Q: The target is a DinB family protein from Undibacterium: MSLKKHVQLMASYNQWMNEKLYLAASQLDEVALHLNRGAFFGSIYLTLNHIAVADTIWLKRLSANFLPDSGLPDSRQFRDIHRLDAPLFDNFQDLYDYRIEIDRILISIGDLVDEAMLLDSVHYHDLKGHPFSKNLFSLLMHLFNHQTHHRGQITTMLNQIQVDIGVTDLNALIPSN

The starting minibinder is: SEEAMEELREAIREILIFLHEQLPYAEKNPGSSPYVIELIEMLIEFFDKIMDALFPEDSDDHV

Predicted starting complex, target first:
């Protein structure tokens, strides 16, 4: 499997999982969404929000490196990220709409990248201004892995309140050959 | 205020970005004094400590 096809698989899996989690979250009332359940970011809502915050930070960094006209959001289209645990939006529906848009952008990145880009480096400064240079493919795998990690926290919280989202296996999207 | 603290954080971050960008330029310039390089490194350390003290939760940890 090429590096590009692997990115495409992970972007599709990521979108598929987020659709299931956000659909389930949309059926919860405000109390259930915001209740601190002891997860690292506390609640279902704040964990979903954190994933979107992390994606925003990475998409800004990728947009700065690869192409202003690539279809990636311009950094000025995103709120400045000051805290990893602060809400991006005032309400769940705006967060949901944002998640849908980010997942479409991640799909588009998978279609845009080629093997040379995936072997190349992303140059960025972290939230404290420290410089880094890291491989693009590895950073995309970090982005998807980070979401899977936190989605595991969300599925745990959902299971504790008797909400089952069904199949979560990446294997479900791997085609038979 | 929360707004004033955020402006301070961004100002410190921009200073750190600038200092990190100057260091390789100073190292490559044959006329650079070794004291200029040392000063840049000391300023980076100073602003890193301020950033860590004032904004300990605003790291890339968990991003």
């Amino acid at each position: 499997m090429s590096l590009k096809k692997h990115v495409q698989l992970m972007a599709s899996y990521n979108q598929w999982m987020n659709e299931k989690l956000y659909l389930a979250a949309s059926q919860l009332d405000e109390v259930a969404l915001h209740l601190n359940r002891g997860a690292f970011f506390g609640s279902i809502y704040l964990t979903l929000n954190h994933i979107a915050v992390a994606d925003t930070i990475w998409l800004k960094r990728l947009s700065a490196n690869f192409l202003p006209d690539s279809g990636l959001p311009d950094s000025r289209q995103f709120r400045d990220i000051h805290r990893l645990d602060a809400p991006l939006f005032d309400n769940f529906q705006d967060l949901y709409d944002y998640r849908i848009e980010i997942d479409r952008i991640l799909i588009s990145i998978g279609d845009l990248v080629d093997e040379a880009m995936l072997l190349d480096s992303v140059h960025y400064h972290d939230l404290k201004g420290h410089p880094f240079s890291k491989n693009l493919f590895s950073l995309l795998m970090h982005l998807f892995n980070h979401q899977t990690h936190h989605r595991g926290q969300i599925t745990t919280m959902l299971n504790q309140i008797q909400v089952d989202i069904g199949v979560t296996d990446l294997n479900a999207l791997i085609p038979s050959n | 205020s929360e707004e004033a603290m955020e402006e301070l954080r961004e100002a410190i971050r921009e200073i750190l970005i600038f200092l990190h960008e100057q260091l390789p330029y100073a190292e490559k310039n044959p006329g650079s004094s070794p004291y200029v390089i040392e000063l840049i490194e000391m300023l980076i350390e100073f602003f890193d400590k301020i950033m860590d003290a004032l904004f300990p939760e605003d790291s890339d940890d968990h991003v």

A: All structures and outcomes here are computed, not measured, so real binding may differ.

Q: What do I17S, D48L and M51W do together? These helical binder residues touch the target's His125, His130 and Lys128, respectively.

A: The mutant ranks worse than the start and has no reliable pose. Lost packing or the loss of Asp48's hydrogen bond may contribute, but the changes cannot be separated.

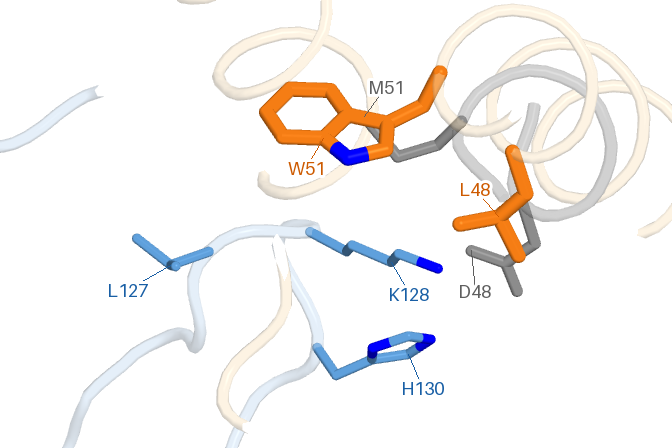
D48L and M51W near target Lys128 and His130, with old side chains gray, new ones orange and target residues blue. The close-ups each come from a single predicted structure, whose polar contacts are dashed; the discussion ignores those that don't recur across predictions.

Q: What about D58A? Asp58, in the binder's tail loop, grazes target His82, Arg83, Leu127 and Lys128.

A: Predicted binding is improved, making this the running best. Ala58 only brushes Leu127 and Lys128, so the contacts do not explain the gain.

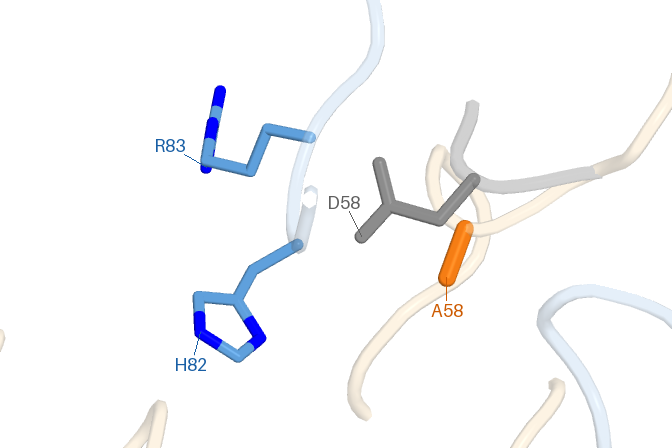
D58A beside target His82 and Arg83.

Q: And R13H, A58L and D60V? Arg13, on the first helix, hydrogen-bonds to the target backbone from His125 to Leu127. Ala58 makes little contact, while Asp60 forms a salt bridge with target Arg61 and bonds to Leu127's backbone.

A: This ranks far worse, and the binder cannot be placed with confidence. Histidine lacks arginine's reach and valine cannot form a salt bridge, so two polar anchors may be lost together.

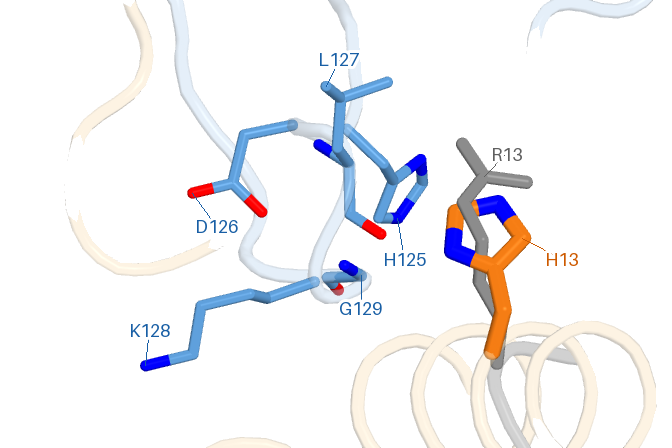
R13H beside the target stretch from His125 to Gly129.

Q: How does E57W fare? The tail's Glu57 has no consistent contact with the target.

A: Predicted binding is essentially unchanged, so the change is not kept. Trp57 rests against target His82 and Arg83, showing that added contact need not bring a gain.

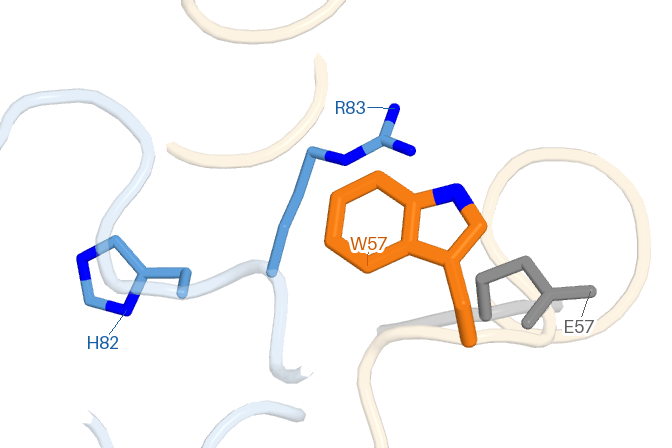
E57W with target His82 and Arg83.

Q: What of E10N, D60Q and D61S? Binder Glu10 and Asp61 skim target His82 and Leu84, respectively, and Asp60 pairs with target Arg61.

A: The calculation disfavors the mutant and gives no dependable pose. Neutral glutamine would give up the charge pairing with Arg61, a plausible cause that is not isolated here.

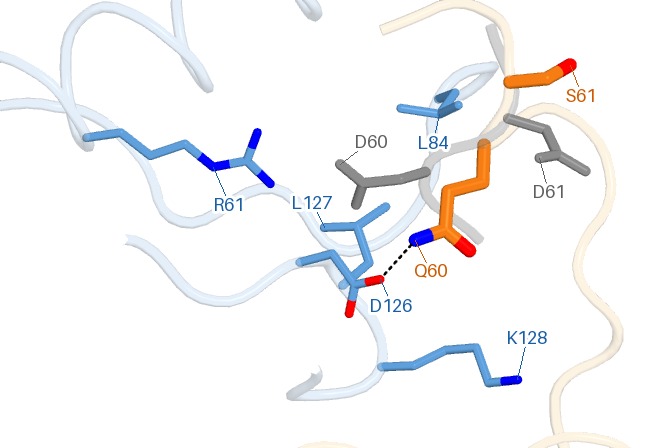
D60Q and D61S near target Arg61, Leu84 and Asp126.

Q: His20, on the binder's first helix, lies against target His130 and Pro131. What does H20Y do?

A: It ranks about the same, and His20 stays. Tyr20 touches the same pair, suggesting that either ring can serve.

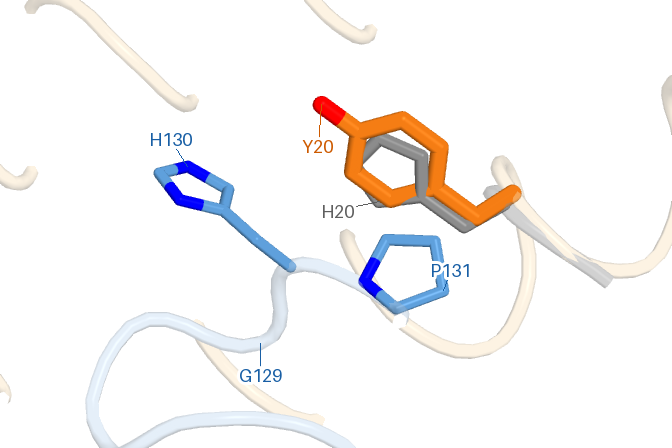
H20Y next to target His130 and Pro131.

Q: And I17L, where the binder's isoleucine meets target His125 and Gly129?

A: Predicted affinity is lower. Leu17 keeps both contacts, but binder Arg9 loses its hydrogen bond to the target's Leu127 backbone, and Arg13 loses its bond to His125 and its packing against Leu127. Isoleucine's shape may help seat the helix so that these arginines line up.

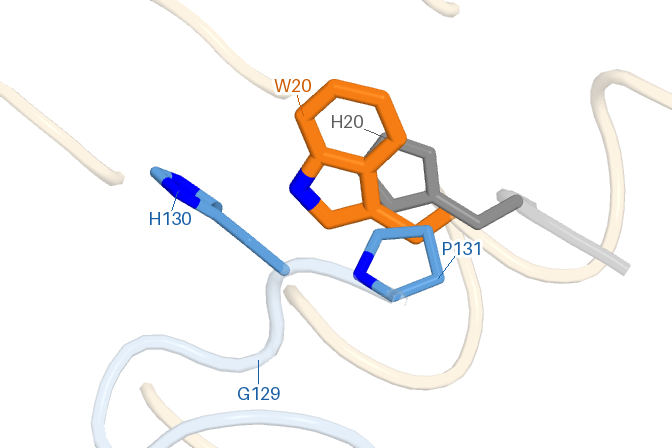
I17L against target His125 and Gly129.

Q: The tail's Asp61 only grazes target Leu84. What happens with D61P?

A: The mutant is inferior by the score. Pro61 makes no lasting contact, and binder Val63 loses its backbone hydrogen bond to target Trp58. Proline probably constrains the tail in a way that shifts its tip.

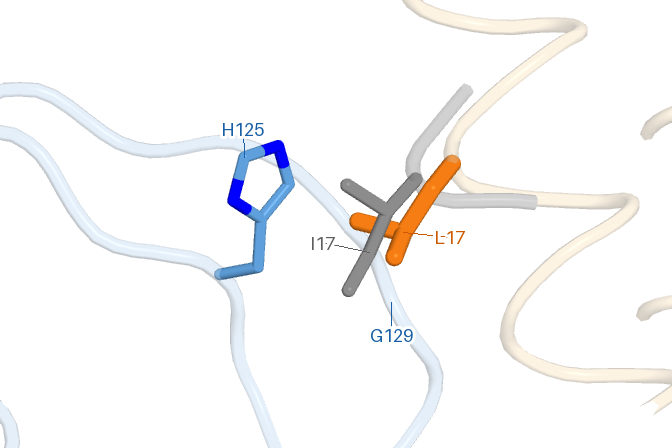
D61P, with no target residue near enough to be drawn.

Q: What about E6R, M51K and D60E? Binder Glu6 hydrogen-bonds to target His82, Met51 leans on target Lys128, and Asp60 pairs with target Arg61.

A: Predicted binding is greatly reduced, with no trustworthy pose. A new lysine beside Lys128 could be repelled, but no single change can be blamed.

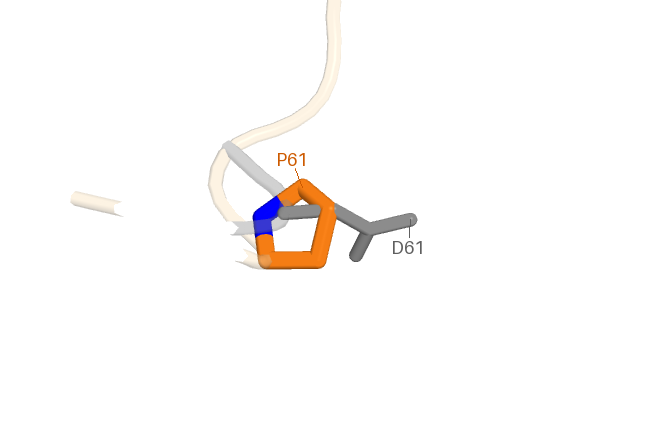
""



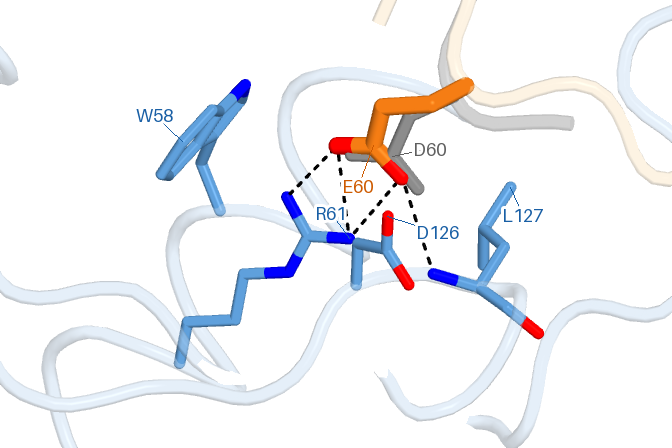
D60E among target Trp58, Arg61, Asp126 and Leu127.

Q: And R13K, L16F and V63T? Binder Arg13 holds the target backbone and Leu16 skims target Lys128 and Gly129. Val63 sits in a target pocket of Ala54, Ile57, Trp58 and Leu84.

A: The mutant ranks far worse, and its placement is uncertain. Lysine may not reproduce arginine's spread of hydrogen bonds, and threonine would bring a hydroxyl into a nonpolar pocket.

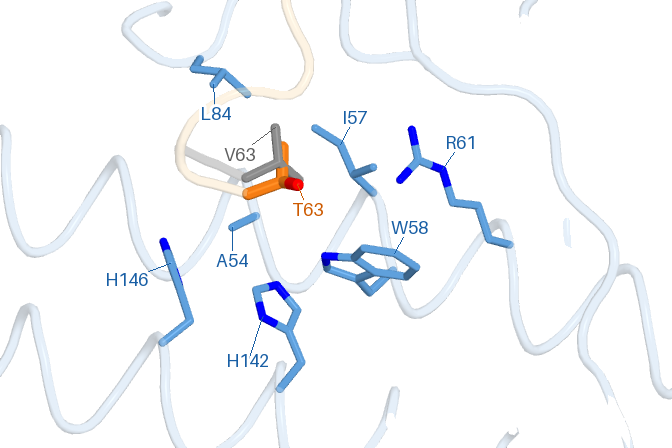
V63T with target Ala54, Ile57, Trp58 and Leu84.

Q: How does E10K do, given that binder Glu10 only brushes target His82?

A: It is level with the running best and is not adopted. Lys10 grazes target Asp80, while binder Arg9 and Arg13 lose some contact with target Leu127. This peripheral position seems to accept either charge.

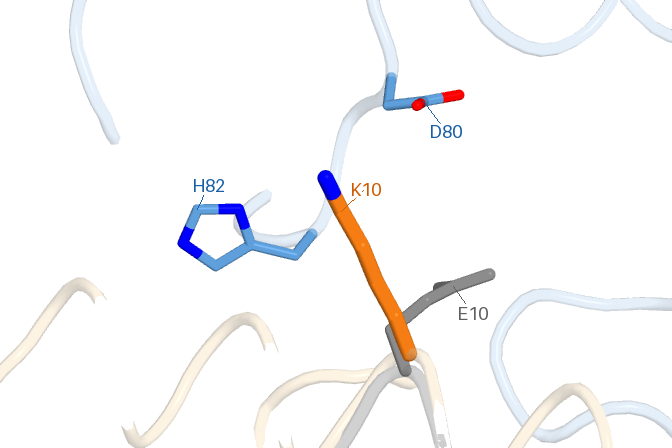
E10K near target Asp80 and His82.

Q: And R9N? In the running best, Arg9 hydrogen-bonds to target His82 and the Leu127 backbone.

A: Predicted affinity is about the same, so Arg9 remains. Asn9 keeps only the His82 bond, while binder Glu6 and Arg13 lose their bonds to His82 and Leu127, respectively. Those particular bonds appear dispensable.

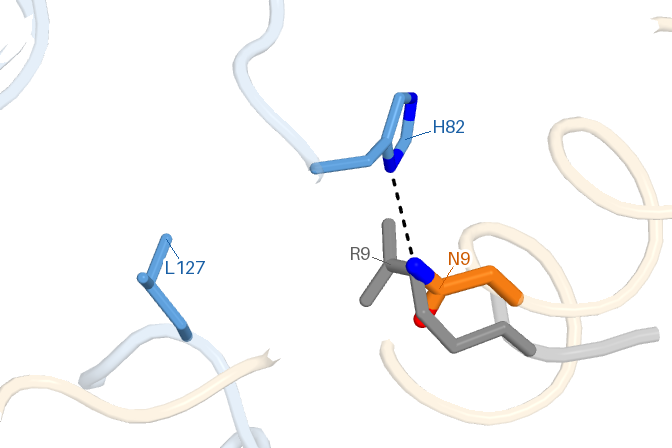
R9N with target His82 and Leu127.

Q: Asp48, on the binder's second helix, hydrogen-bonds to target His130. What does D48T do?

A: The calculation favors it, and it joins D58A in the running best. Thr48 packs against His130, which also gains packing from binder Leu16 and a hydrogen bond from binder His20. The benefit may come from a closer fit around that ring.

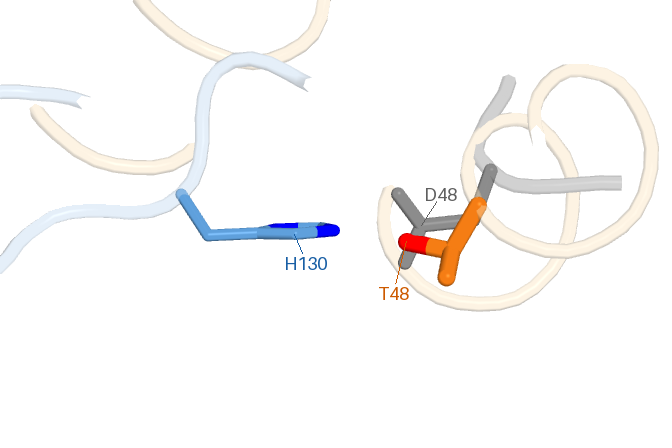
D48T beside target His130.

Q: What about V63Y? Besides filling its pocket, binder Val63 bonds through its backbone to target Trp58 and His142.

A: Predicted binding is reduced. Tyr63 lies outside the pocket, against target Phe40, His149 and His150, and binder His62 loses its backbone bonds to target His50 and His146. New contacts along the first helix apparently cannot make up for the displaced tail.

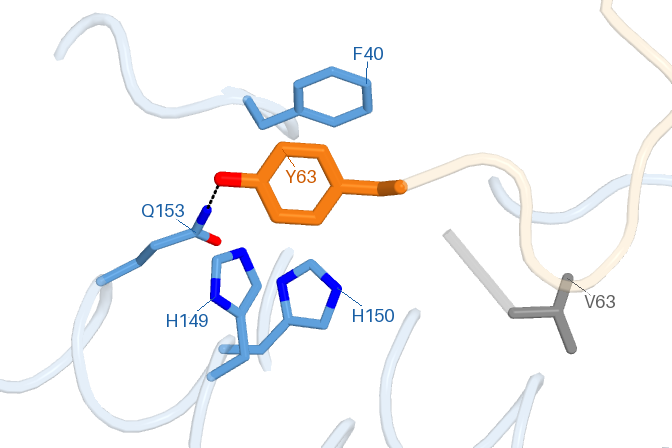
V63Y near target Phe40, His149 and His150, with the old binder laid onto the new pose.

Q: How do L16I, E57W and D60E fare together? Binder Leu16 touches target His130, Glu57 has no stable partner, and Asp60 pairs with target Arg61.

A: The mutant is superior by the score, and all three changes are carried forward. Ile16 meets target Lys128 and Gly129, Trp57 covers target His82 and Arg83, and Glu60 preserves aspartate's contacts. Binder Thr48 gains a hydrogen bond to His130, while Glu6 loses its bond to His82. E57W alone was neutral earlier, so the gain may lie in the other changes or the combination.

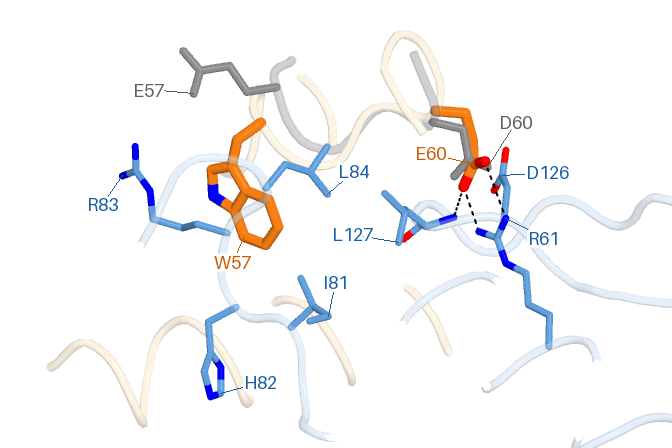
D60E and E57W with target Arg61, His82, Arg83 and Asp126.

Q: What does V63Y do in this new background, where Val63 occupies the same pocket?

A: It ranks worse. Tyr63 merely skims target Phe40 and His149. Losing the pocket probably outweighs small gains elsewhere, such as binder Glu6's restored bond to target His82.

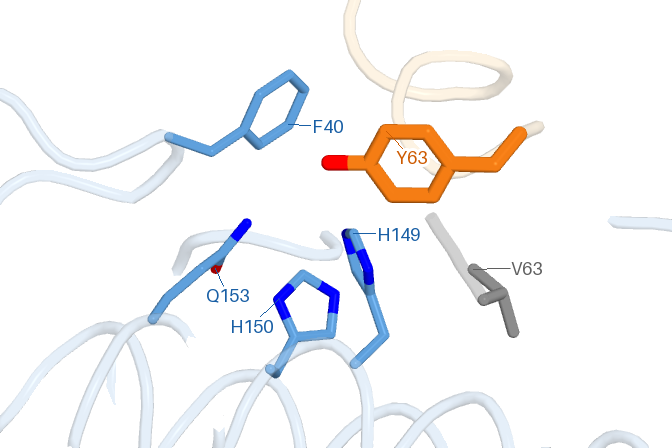
V63Y by target Phe40 and His149, with the old binder superposed on the new pose.

Q: And E6I, E38A and T48D? Binder Glu6 rests on target His82, Glu38 has no regular contact, and Thr48 packs against and bonds to target His130.

A: Predicted affinity is higher, and this becomes the running best. Ile6 still meets His82, and Ala38 has no steady partner. Asp48 keeps the His130 contacts and adds packing and a salt bridge with target Lys128. That bridge may help, but threonine outranked aspartate earlier, so the background or the accompanying changes probably matter.

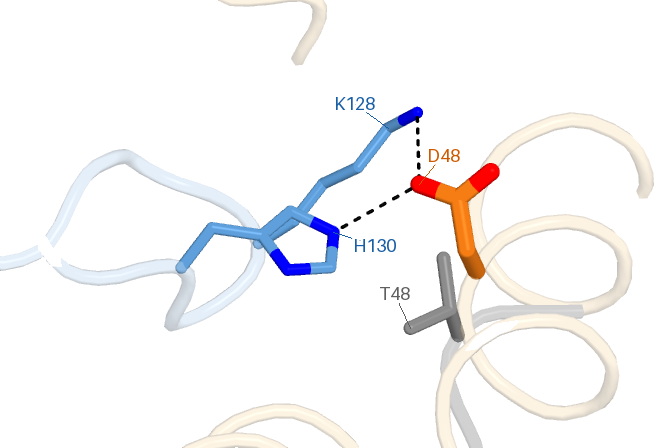
T48D with target Lys128 and His130.

Q: With those changes in place and Val63 still in its pocket, how does V63Y fare?

A: The calculation disfavors it. This time Tyr63 stays in the pocket and hydrogen-bonds to target Arg61, but its backbone bond to target Trp58 is gone, as is binder His62's to target His146. Even when accommodated, the larger ring seems to disturb the tail's backbone.

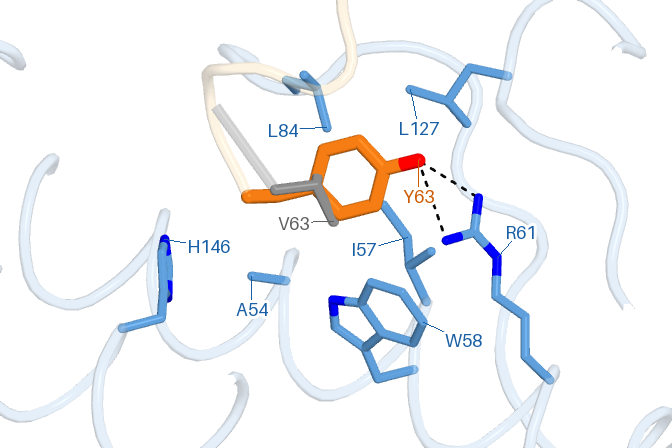
V63Y among target Ala54, Ile57, Trp58, Arg61 and Leu84.

Q: Which design is best overall?

A: The one carrying E6I, L16I, E38A, E57W, D58A and D60E. It ranks far better than the start and has a confidently predicted interface: SEEAMIELREAIREIIIFLHEQLPYAEKNPGSSPYVIALIEMLIEFFDKIMDALFPWASEDHV

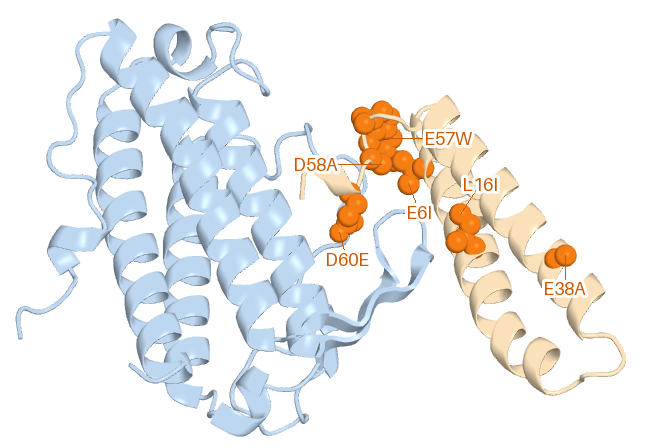
The whole final complex, with the target pale blue, the binder pale orange and side chains that differ from the start as orange spheres.

Q: What does this target want from a binder?

A: The predictions favor helices that grip the target from His125 to Pro131. On the binder, that means Arg13 for backbone hydrogen bonds, Ile16 and Ile17 for packing, and a ring at position 20. Acidic Asp48 and Asp52 join nonpolar Met51 around target Lys128, though threonine also suits position 48.

In the tail, they favor an acid at 60 facing target Arg61, an undisturbed His62 backbone, and a compact, nonpolar valine at 63. Binder Ile6 and Trp57 pack around target His82, with no demonstrated benefit on their own.

They disfavor tyrosine at 63, proline at 61 and leucine at 17. Replacing Arg13 or Met51, or removing the acid at 60, also looks risky, although that evidence comes only from combined changes.